# A nanobody against a Bradyrhizobium DUF6894 protein

The target is a DUF6894 domain-containing protein from Bradyrhizobium.

Target sequence: MPFYHFDLTNSETLAGERYVELPGDVEAMDSADVIARQLIMDHPELRHQDYAVLVTNEEGDEICRVPLDLLH

Starting nanobody, numbered sequentially along its chain: EVQLLESGGGEVQPGGSLRLSCAASGFTVSRVLMSWYRQAPGKQREWVSTILSDGNTFYAESVKGRFTISRDNAKNTLYLQMSSLRAEDTAVYYCAALLWVGSSSSGVFLEPQMYWGQGTLVTVKP

Predicted starting complex, target first:
């Protein structure tokens, strides 16, 4: 199964070190959505700071970028 | 195994200073969202400060200018430097870390999970 890296960032630069095995890109994208929604609910200090959940694969390809400041 | 161990609490006079420490194991503090919370007797736990992996810091209005969150990556330790302490700052202070974990329902996706330390008591004398 493929590995994915999840990072909370307001830039292109990846800082995280933890890789996670998930069945595929769809599951990684679904996870990013769940993380982003919970983050903005639990961490209002991150609002309007241009943070996003960034998901990359082992090759360094961007799978998705989910902004925390989702439109209504 | 994720563990967070706070220390540095104690009694202090008004206007005094303390530095709280949170020694972490099972993850790298510089790579996750780290926060301090506090809970005064009879009140709900309230957010105090957050530091992100990129080094950006955030503070509750009640502590801005008096508290500084920081970390020492070599020691894998989070800090809260508190100054100009007031009676209203009396509370148990908790270190917290946000990690991604597999969902308990299916394990097919990740959910954010907050991990908490035991807390350290700060008492600002009247």
């Amino acid at each position: 199964m493929p590995f994915y890296h999840f990072d909370l960032t307001n830039s292109e630069t990846l800082a995280g070190e933890r890789y996670v095995e998930l069945p595929g890109d769809v599951e990684a994208m679904d996870s990013a959505d769940v993380i982003a929604r919970q983050l903005i609910m639990d961490h209002p200090e991150l609002r309007h700071q241009d943070y996003a959940v960034l998901v990359t694969n082992e090759e360094g390809d961007e799978i998705c970028r989910v902004p925390l400041d989702l439109l209504h | 195994e994720v563990q967070l161990l706070e220390s540095g609490g104690g009694e202090v006079q008004p206007g005094g200073s303390l530095r709280l420490s949170c020694a972490a194991s099972g993850f790298t503090v510089s790579r996750v969202l780290m926060s301090w919370y506090r809970q005064a007797p009879g009140k709900q736990r309230e957010w105090v400060s957050t530091i992100l992996s990129d080094g950006n810091t955030f503070y509750a209005e009640s502590v801005k200018g008096r508290f500084t969150i920081s970390r020492d990556n070599a020691k894998n330790t989070l800090y809260l430097q508190m100054s100009s302490l007031r009676a209203e700052d009396t509370a148990v202070y908790y270190c917290a870390a946000l990690l991604w974990v597999g969902s308990s329902s299916s394990g097919v996706f990740l959910e954010p999970q907050m991990y908490w330390g035991q807390g350290t008591l700060v008492t600002v004398k009247p």

Every structure and outcome here is a computed prediction, not an experimental measurement.

## CDR2 and the far end of CDR3

Checked in silico, D54V looks like a downgrade. In CDR2, binder Asp54 hydrogen-bonds to target Tyr51 and packs against it. Valine's side chain cannot make that bond, which may explain the loss, although the mutant has no reliable pose to inspect. The starting design remains the baseline, the best design so far.

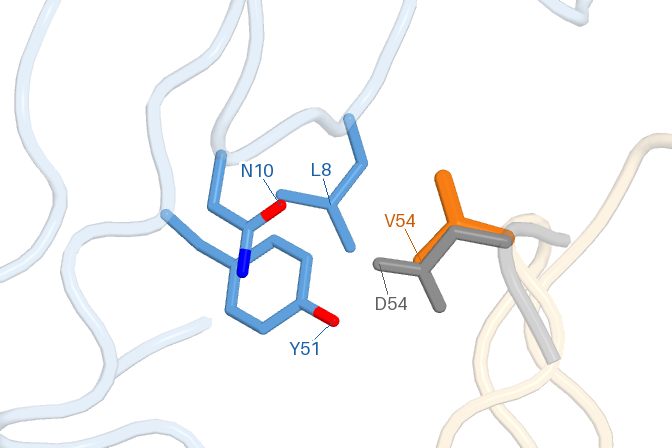
D54V laid onto the baseline pose near target Leu8, Asn10 and Tyr51, with the old side chain gray, the new one orange and target residues blue. The close-ups each come from a single predicted structure, whose polar contacts are dashed; the text counts only contacts that most of the models share.

If the binder acquires M114N, the complex is predicted to be more stable. Met114 in CDR3 rests against target His43, whereas asparagine only grazes target Asp42. Binder Leu110 also gains packing with target Ser31. A small polar side chain may suit this polar patch better than methionine does. The mutant becomes the baseline.

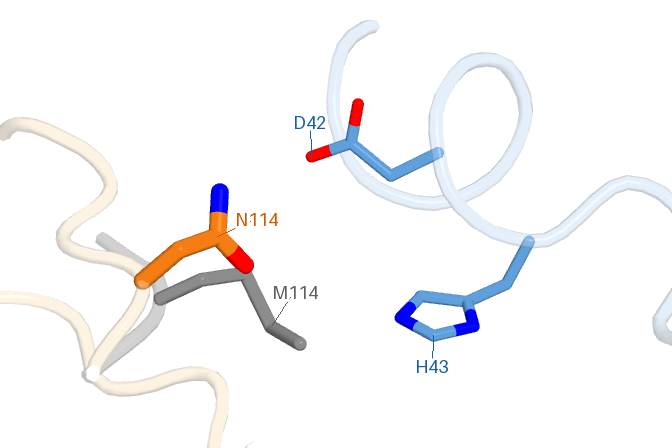
M114N beside target Asp42 and His43.

The L110F mutant is predicted to engage the target about as strongly as the baseline. Leu110 in CDR3 contacts target Phe6, Val20, Ser31 and Ile35, while phenylalanine keeps only Val20 and Ile35. Its broader hydrophobic surface may make up for the missing partners. Leucine stays.

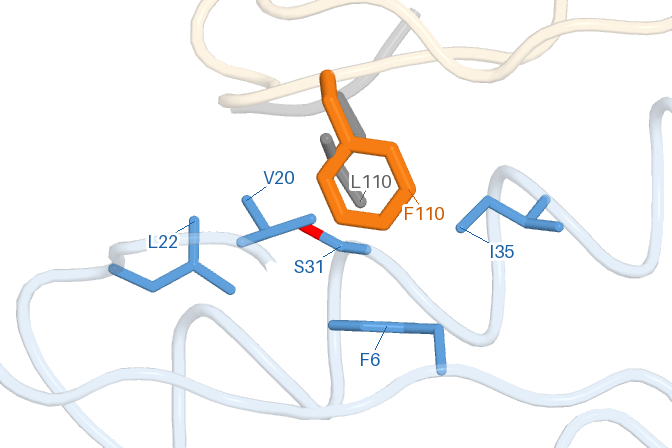
L110F among target Phe6, Val20, Leu22, Ser31 and Ile35.

## CDR1 and the face opposite target Glu45

By the calculation, R31P+T50F+F58I+L99Y appears to compromise binding severely. In the baseline's CDR2, Thr50 hydrogen-bonds to target Glu45, and Phe58 lies against target Glu45, Leu46 and Gln49. Binder Arg31 merely brushes target Glu17, and binder Leu99 has no lasting contact. The mutant cannot be placed reliably. Disruption around Glu45 is plausible, but no single mutation can be blamed, and none is kept.

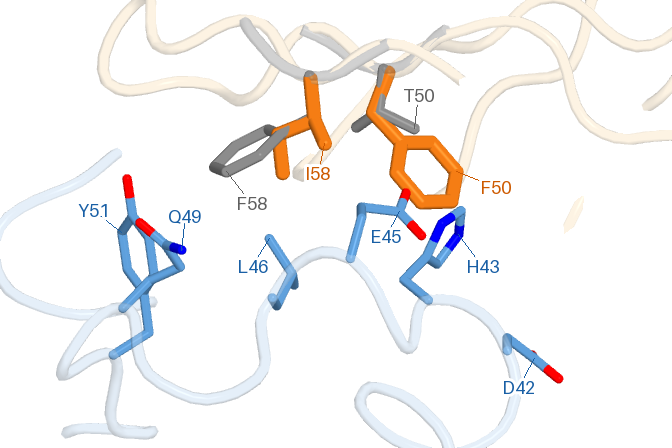
F58I and T50F laid onto the baseline pose near target Glu45, Leu46 and Gln49.

In silico, T28N looks like a wash. Neither threonine nor asparagine at this CDR1 position stays in contact with the target, so the polar swap probably has little to act on. Binder Leu110 loses its packing with target Ser31 at no evident cost. The baseline keeps threonine.

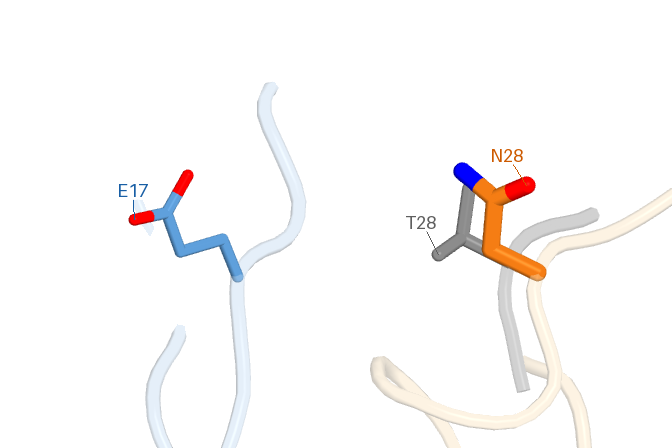
T28N with target Glu17.

With R31H, the complex is expected to be about as stable as before. Arg31 in CDR1 lightly touches target Glu17, while histidine packs against both Gly16 and Glu17 of the target. The added contact brings no clear benefit, and arginine is retained.

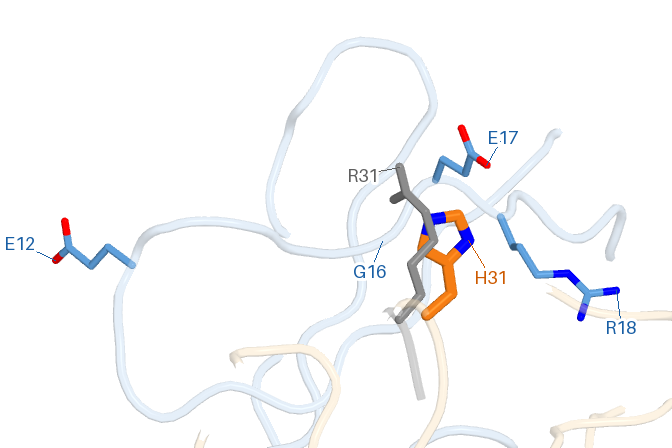
R31H near target Glu12, Gly16, Glu17 and Arg18.

## CDR3 between the target's strands and helix

The G102L mutant is modelled as engaging the target more strongly than the baseline. Gly102 in CDR3 makes no persistent contact, but leucine reaches Val20 on a target strand. Nearby, binder Trp100 gains packing with target Phe6, Asp7 and Leu8. The benefit could come from hydrophobic contact, or from a loop that is less flexible without glycine. G102L joins the baseline.

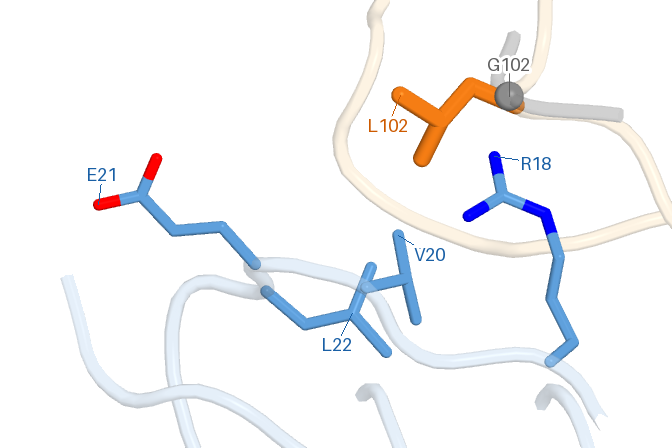
G102L beside target Arg18, Val20, Glu21 and Leu22.

According to the prediction, W100F+F109R+P112A+N114T appears to boost binding. All four mutations lie in CDR3. Phe100 keeps tryptophan's packing with target Phe6, Arg18 and Ile35 and its backbone hydrogen bond to Arg18, while giving up target Asp7 and Leu8. Where Phe109 only skims target Leu22, Glu27 and Ser31, arginine packs against Asp30 on the target helix and forms a salt bridge with it.

Binder Ala112 loses proline's contact with target Ile35 but stays against target Gln38 and gains a backbone hydrogen bond to it, perhaps because alanine has the amide hydrogen that proline lacks. Binder Thr114 drops the hydrogen bond that Asn114 makes to target Asp42 in the current baseline, and binder Leu102 loosens from target Val20. The new polar links are plausible contributors, but credit belongs to the whole set, which is carried forward.

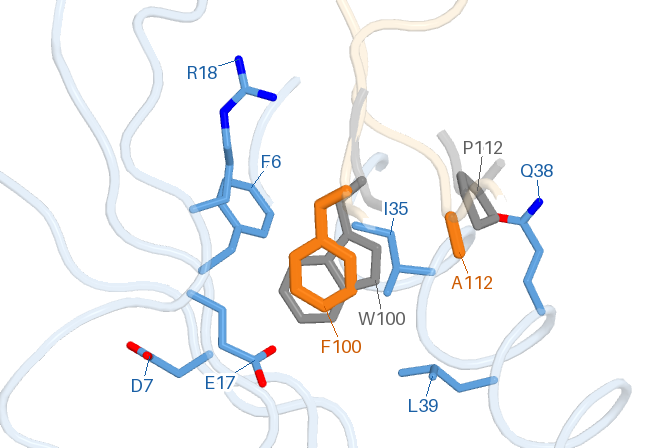
W100F and P112A with target Phe6, Arg18, Ile35 and Gln38.

Checked computationally, T28P+F100L+L102G+L110A looks like a major downgrade. Binder position 28 stays out of contact, while three CDR3 side chains shrink. Leu100 loses target Arg18, Gly102 loses light contact with target Val20 and Leu22, and Ala110 keeps only its backbone hydrogen bond to target Ser31. Binder Arg109 and Ala112 also lose packing against the helix. Together the changes probably strip too much hydrophobic surface from the loop. The baseline stands.

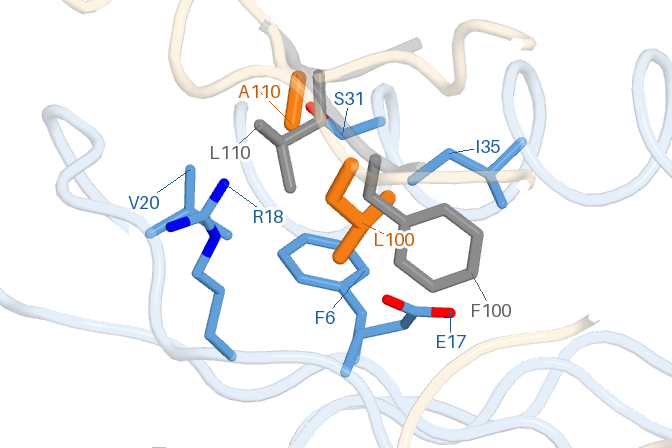
F100L and L110A with target Phe6, Arg18, Val20, Ser31 and Ile35.

Assuming the binder takes on E111L, the computed stability of the complex is about the same. Either side chain at this CDR3 position only brushes target Val34, Ile35 and Gln38, so leucine seems to find little to bury itself against. Binder Leu102 regains packing with target Val20, while binder Arg109 loses packing with target Asp30. Glutamate stays.

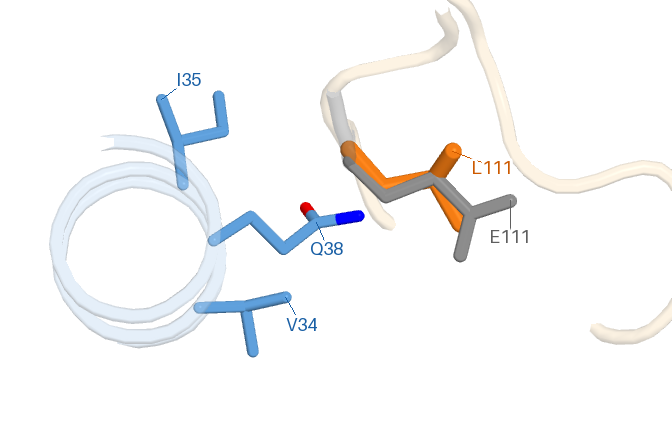
E111L near target Val34, Ile35 and Gln38.

## Around target Arg18 and Leu39

The V32F mutant is predicted to engage the target less strongly than the baseline. Val32 in CDR1 scarcely reaches target Glu17, whereas phenylalanine lies against target Arg18. That added contact does not explain the decline, though the ring may be too bulky for the site. The mutation is dropped.

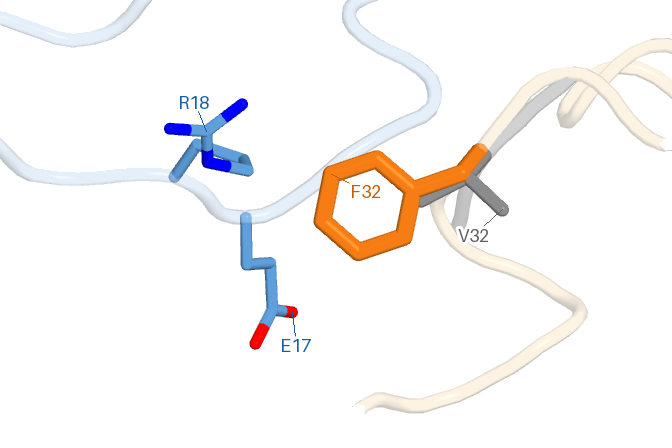
V32F beside target Glu17 and Arg18.

In the model, F100L appears to weaken binding greatly. Leucine still meets target Phe6 and Ile35, but loses both the packing and the backbone hydrogen bond with target Arg18. Binder Leu110 also loses target Ile35. This single mutation suggests that a flat aromatic ring spans the strands and helix in a way that branched leucine cannot. It could also account for much of the loss in the earlier combination containing F100L. The binder keeps Phe100.

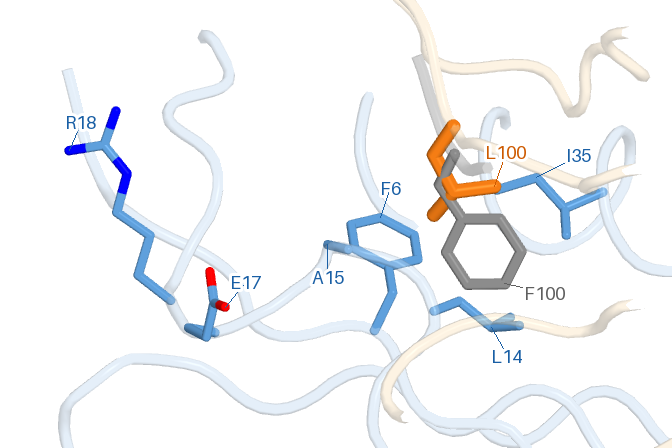
F100L among target Phe6, Arg18 and Ile35.

Tested in silico, L98I looks like a step down. Leu98 in CDR3 sits against Leu39 on the target helix, and isoleucine keeps that partner while adding target His43. The contacts offer no clear cause, but branching closer to the backbone may fit less comfortably. Leucine is retained.

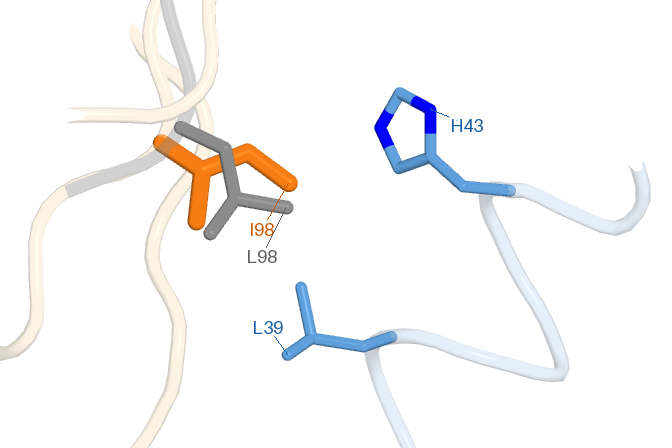
L98I beside target Leu39 and His43.

Should the binder acquire V32R+L33M+F58H+F100M, the complex is predicted to be far less stable. In CDR1, Arg32 finds no steady partner, and Met33 preserves leucine's contact with target His43. In CDR2, His58 keeps target Glu45 and Gln49 but loses Leu46, and binder Asp54 lets go of target Tyr51. Binder Met100 retains only target Ile35. The result fits a need for an aromatic ring at position 100, though the CDR2 losses may matter too. The set is discarded.

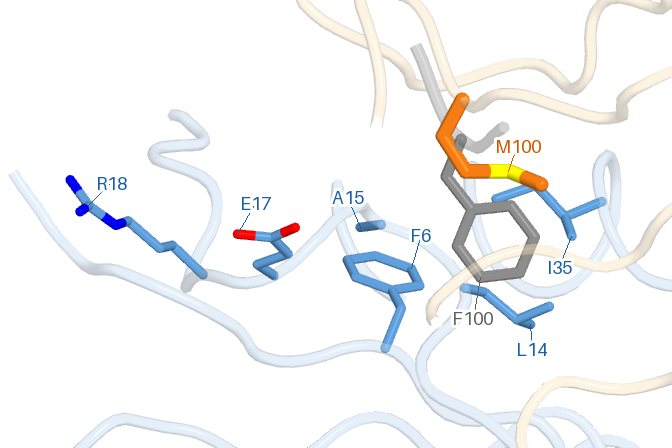
F100M with target Phe6, Arg18 and Ile35.

## The target helix and the surface around its Tyr51

The A112L mutant is expected to engage the target less strongly than the baseline. Leucine keeps alanine's packing and backbone hydrogen bond with target Gln38 and adds target Ile35 and Leu39. Binder Leu52 gains target Ala15, and binder Ser53 hydrogen-bonds to the target backbone at Ala15 and Gly16. However, binder Asp54, Leu98 and Phe100 lose packing with target Tyr51, Leu39 and Phe6, respectively. The larger side chain may displace contacts worth more than those it creates. Alanine stays.

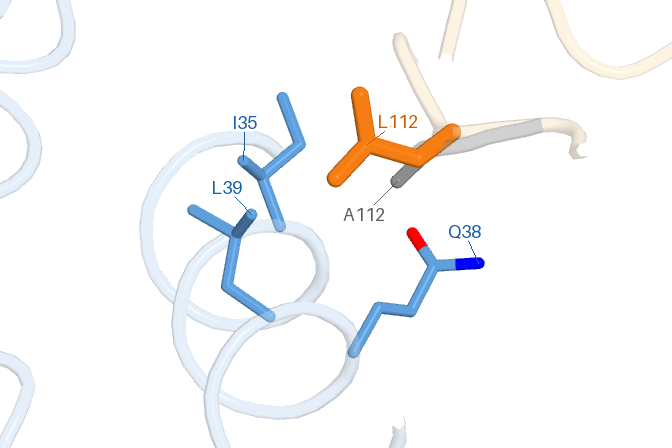
A112L against target Ile35, Gln38 and Leu39.

As computed, D54G+F58R+L98Y+F100W appears to compromise binding badly. The pose shifts, and binder Gly54 loses target Tyr51, only grazing target Ala15. Binder Arg58 hydrogen-bonds to target Gln49 and Tyr51 but leaves Leu46. Binder Tyr98 bonds to the target backbone at Gln38 and Leu39 and extends its packing to Asp42 and His43. Binder Trp100 keeps phenylalanine's contacts and is present in earlier baselines, so the other mutations are likelier causes, though none is isolated. The baseline is unchanged.

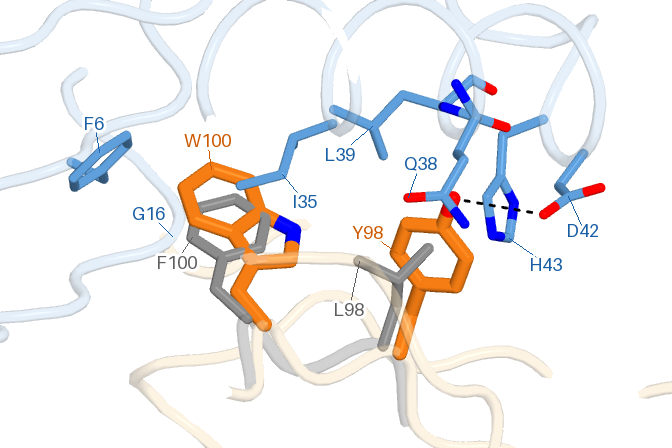
F100W and L98Y with target Phe6, Ile35, Gln38, Leu39, Asp42 and His43.

Checked in silico, S35D+L52R+V101L+E111D looks like a large downgrade. In the baseline, Leu52 of CDR2 nestles against target Leu46 and Tyr51, while binder Ser35, Val101 and Glu111 make only glancing contacts. A charged arginine may be ill suited to leucine's hydrophobic site, but with several mutations and no trustworthy pose, that remains a guess. None is carried forward.

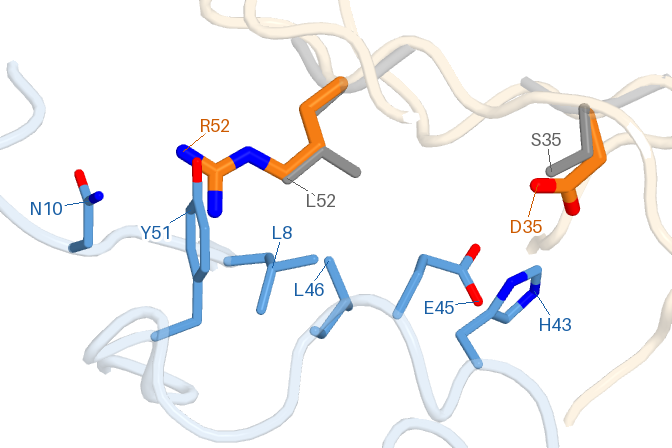
L52R and S35D laid onto the baseline pose near target His43, Glu45, Leu46 and Tyr51.

## CDR1 beside the target strand

Given V32Y, the complex is predicted to be less stable. Tyrosine trades valine's faint contact with target Glu17 for packing and a hydrogen bond with target Arg18. Both aromatic replacements at this position thus reach Arg18 and fare worse. One possibility is that they disturb a residue that binder Phe100 also uses. Valine stays.

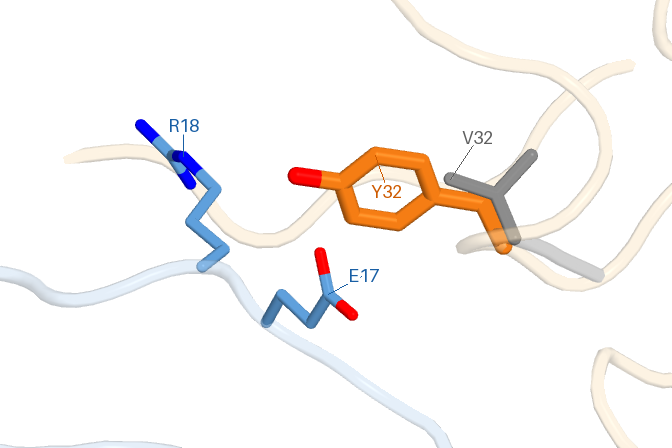
V32Y beside target Glu17 and Arg18.

## The whole interface

The best design in the series differs from the start by W100F+G102L+F109R+P112A+M114T, all in CDR3. Its predicted binding is far better than the start's, and its interface is modelled with confidence.

Final sequence: EVQLLESGGGEVQPGGSLRLSCAASGFTVSRVLMSWYRQAPGKQREWVSTILSDGNTFYAESVKGRFTISRDNAKNTLYLQMSSLRAEDTAVYYCAALLFVLSSSSGVRLEAQTYWGQGTLVTVKP

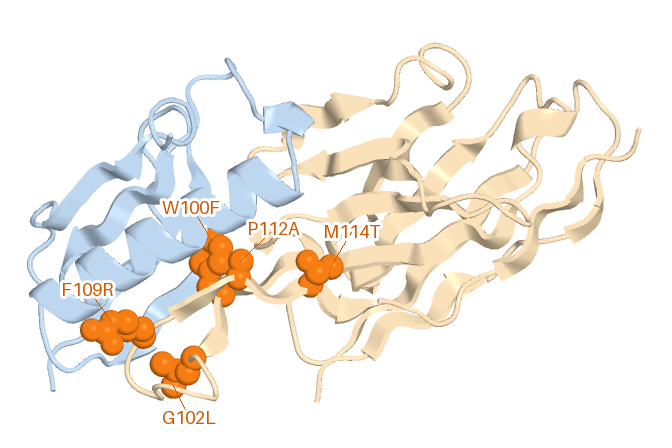
The final complex, with the target pale blue, the binder pale orange and the side chains that differ from the start as orange spheres.

The predictions favor a CDR3 that spans the target's strands and helix. The clearest preference is for an aromatic ring at binder position 100, against target Phe6, Arg18 and Ile35. Around it, they favor leucine at binder position 98 against target Leu39, leucine over glycine at 102, and a substantial hydrophobic side chain, leucine or phenylalanine, at 110. Binder Arg109 pairs with target Asp30 and binder Ala112 bonds to target Gln38, though their benefit is seen only as part of a set. A small polar residue suits binder position 114.

On the other side of the interface, the favored design holds target Glu45 with hydrogen bonds from framework Trp47 and CDR2 Thr50, and target Tyr51 with bonds from binder Asp54 and Asn56. Binder Leu52 and Phe58 cover target Leu46, and binder Leu33 meets target His43. Of these binder residues, only Asp54 is tested alone.

The predictions argue against aliphatic residues at binder position 100, aromatic ones at 32, valine at 54, isoleucine at 98 and leucine at 112. Several of those mutations add contacts, so judge a new contact by what happens to the rest of the interface.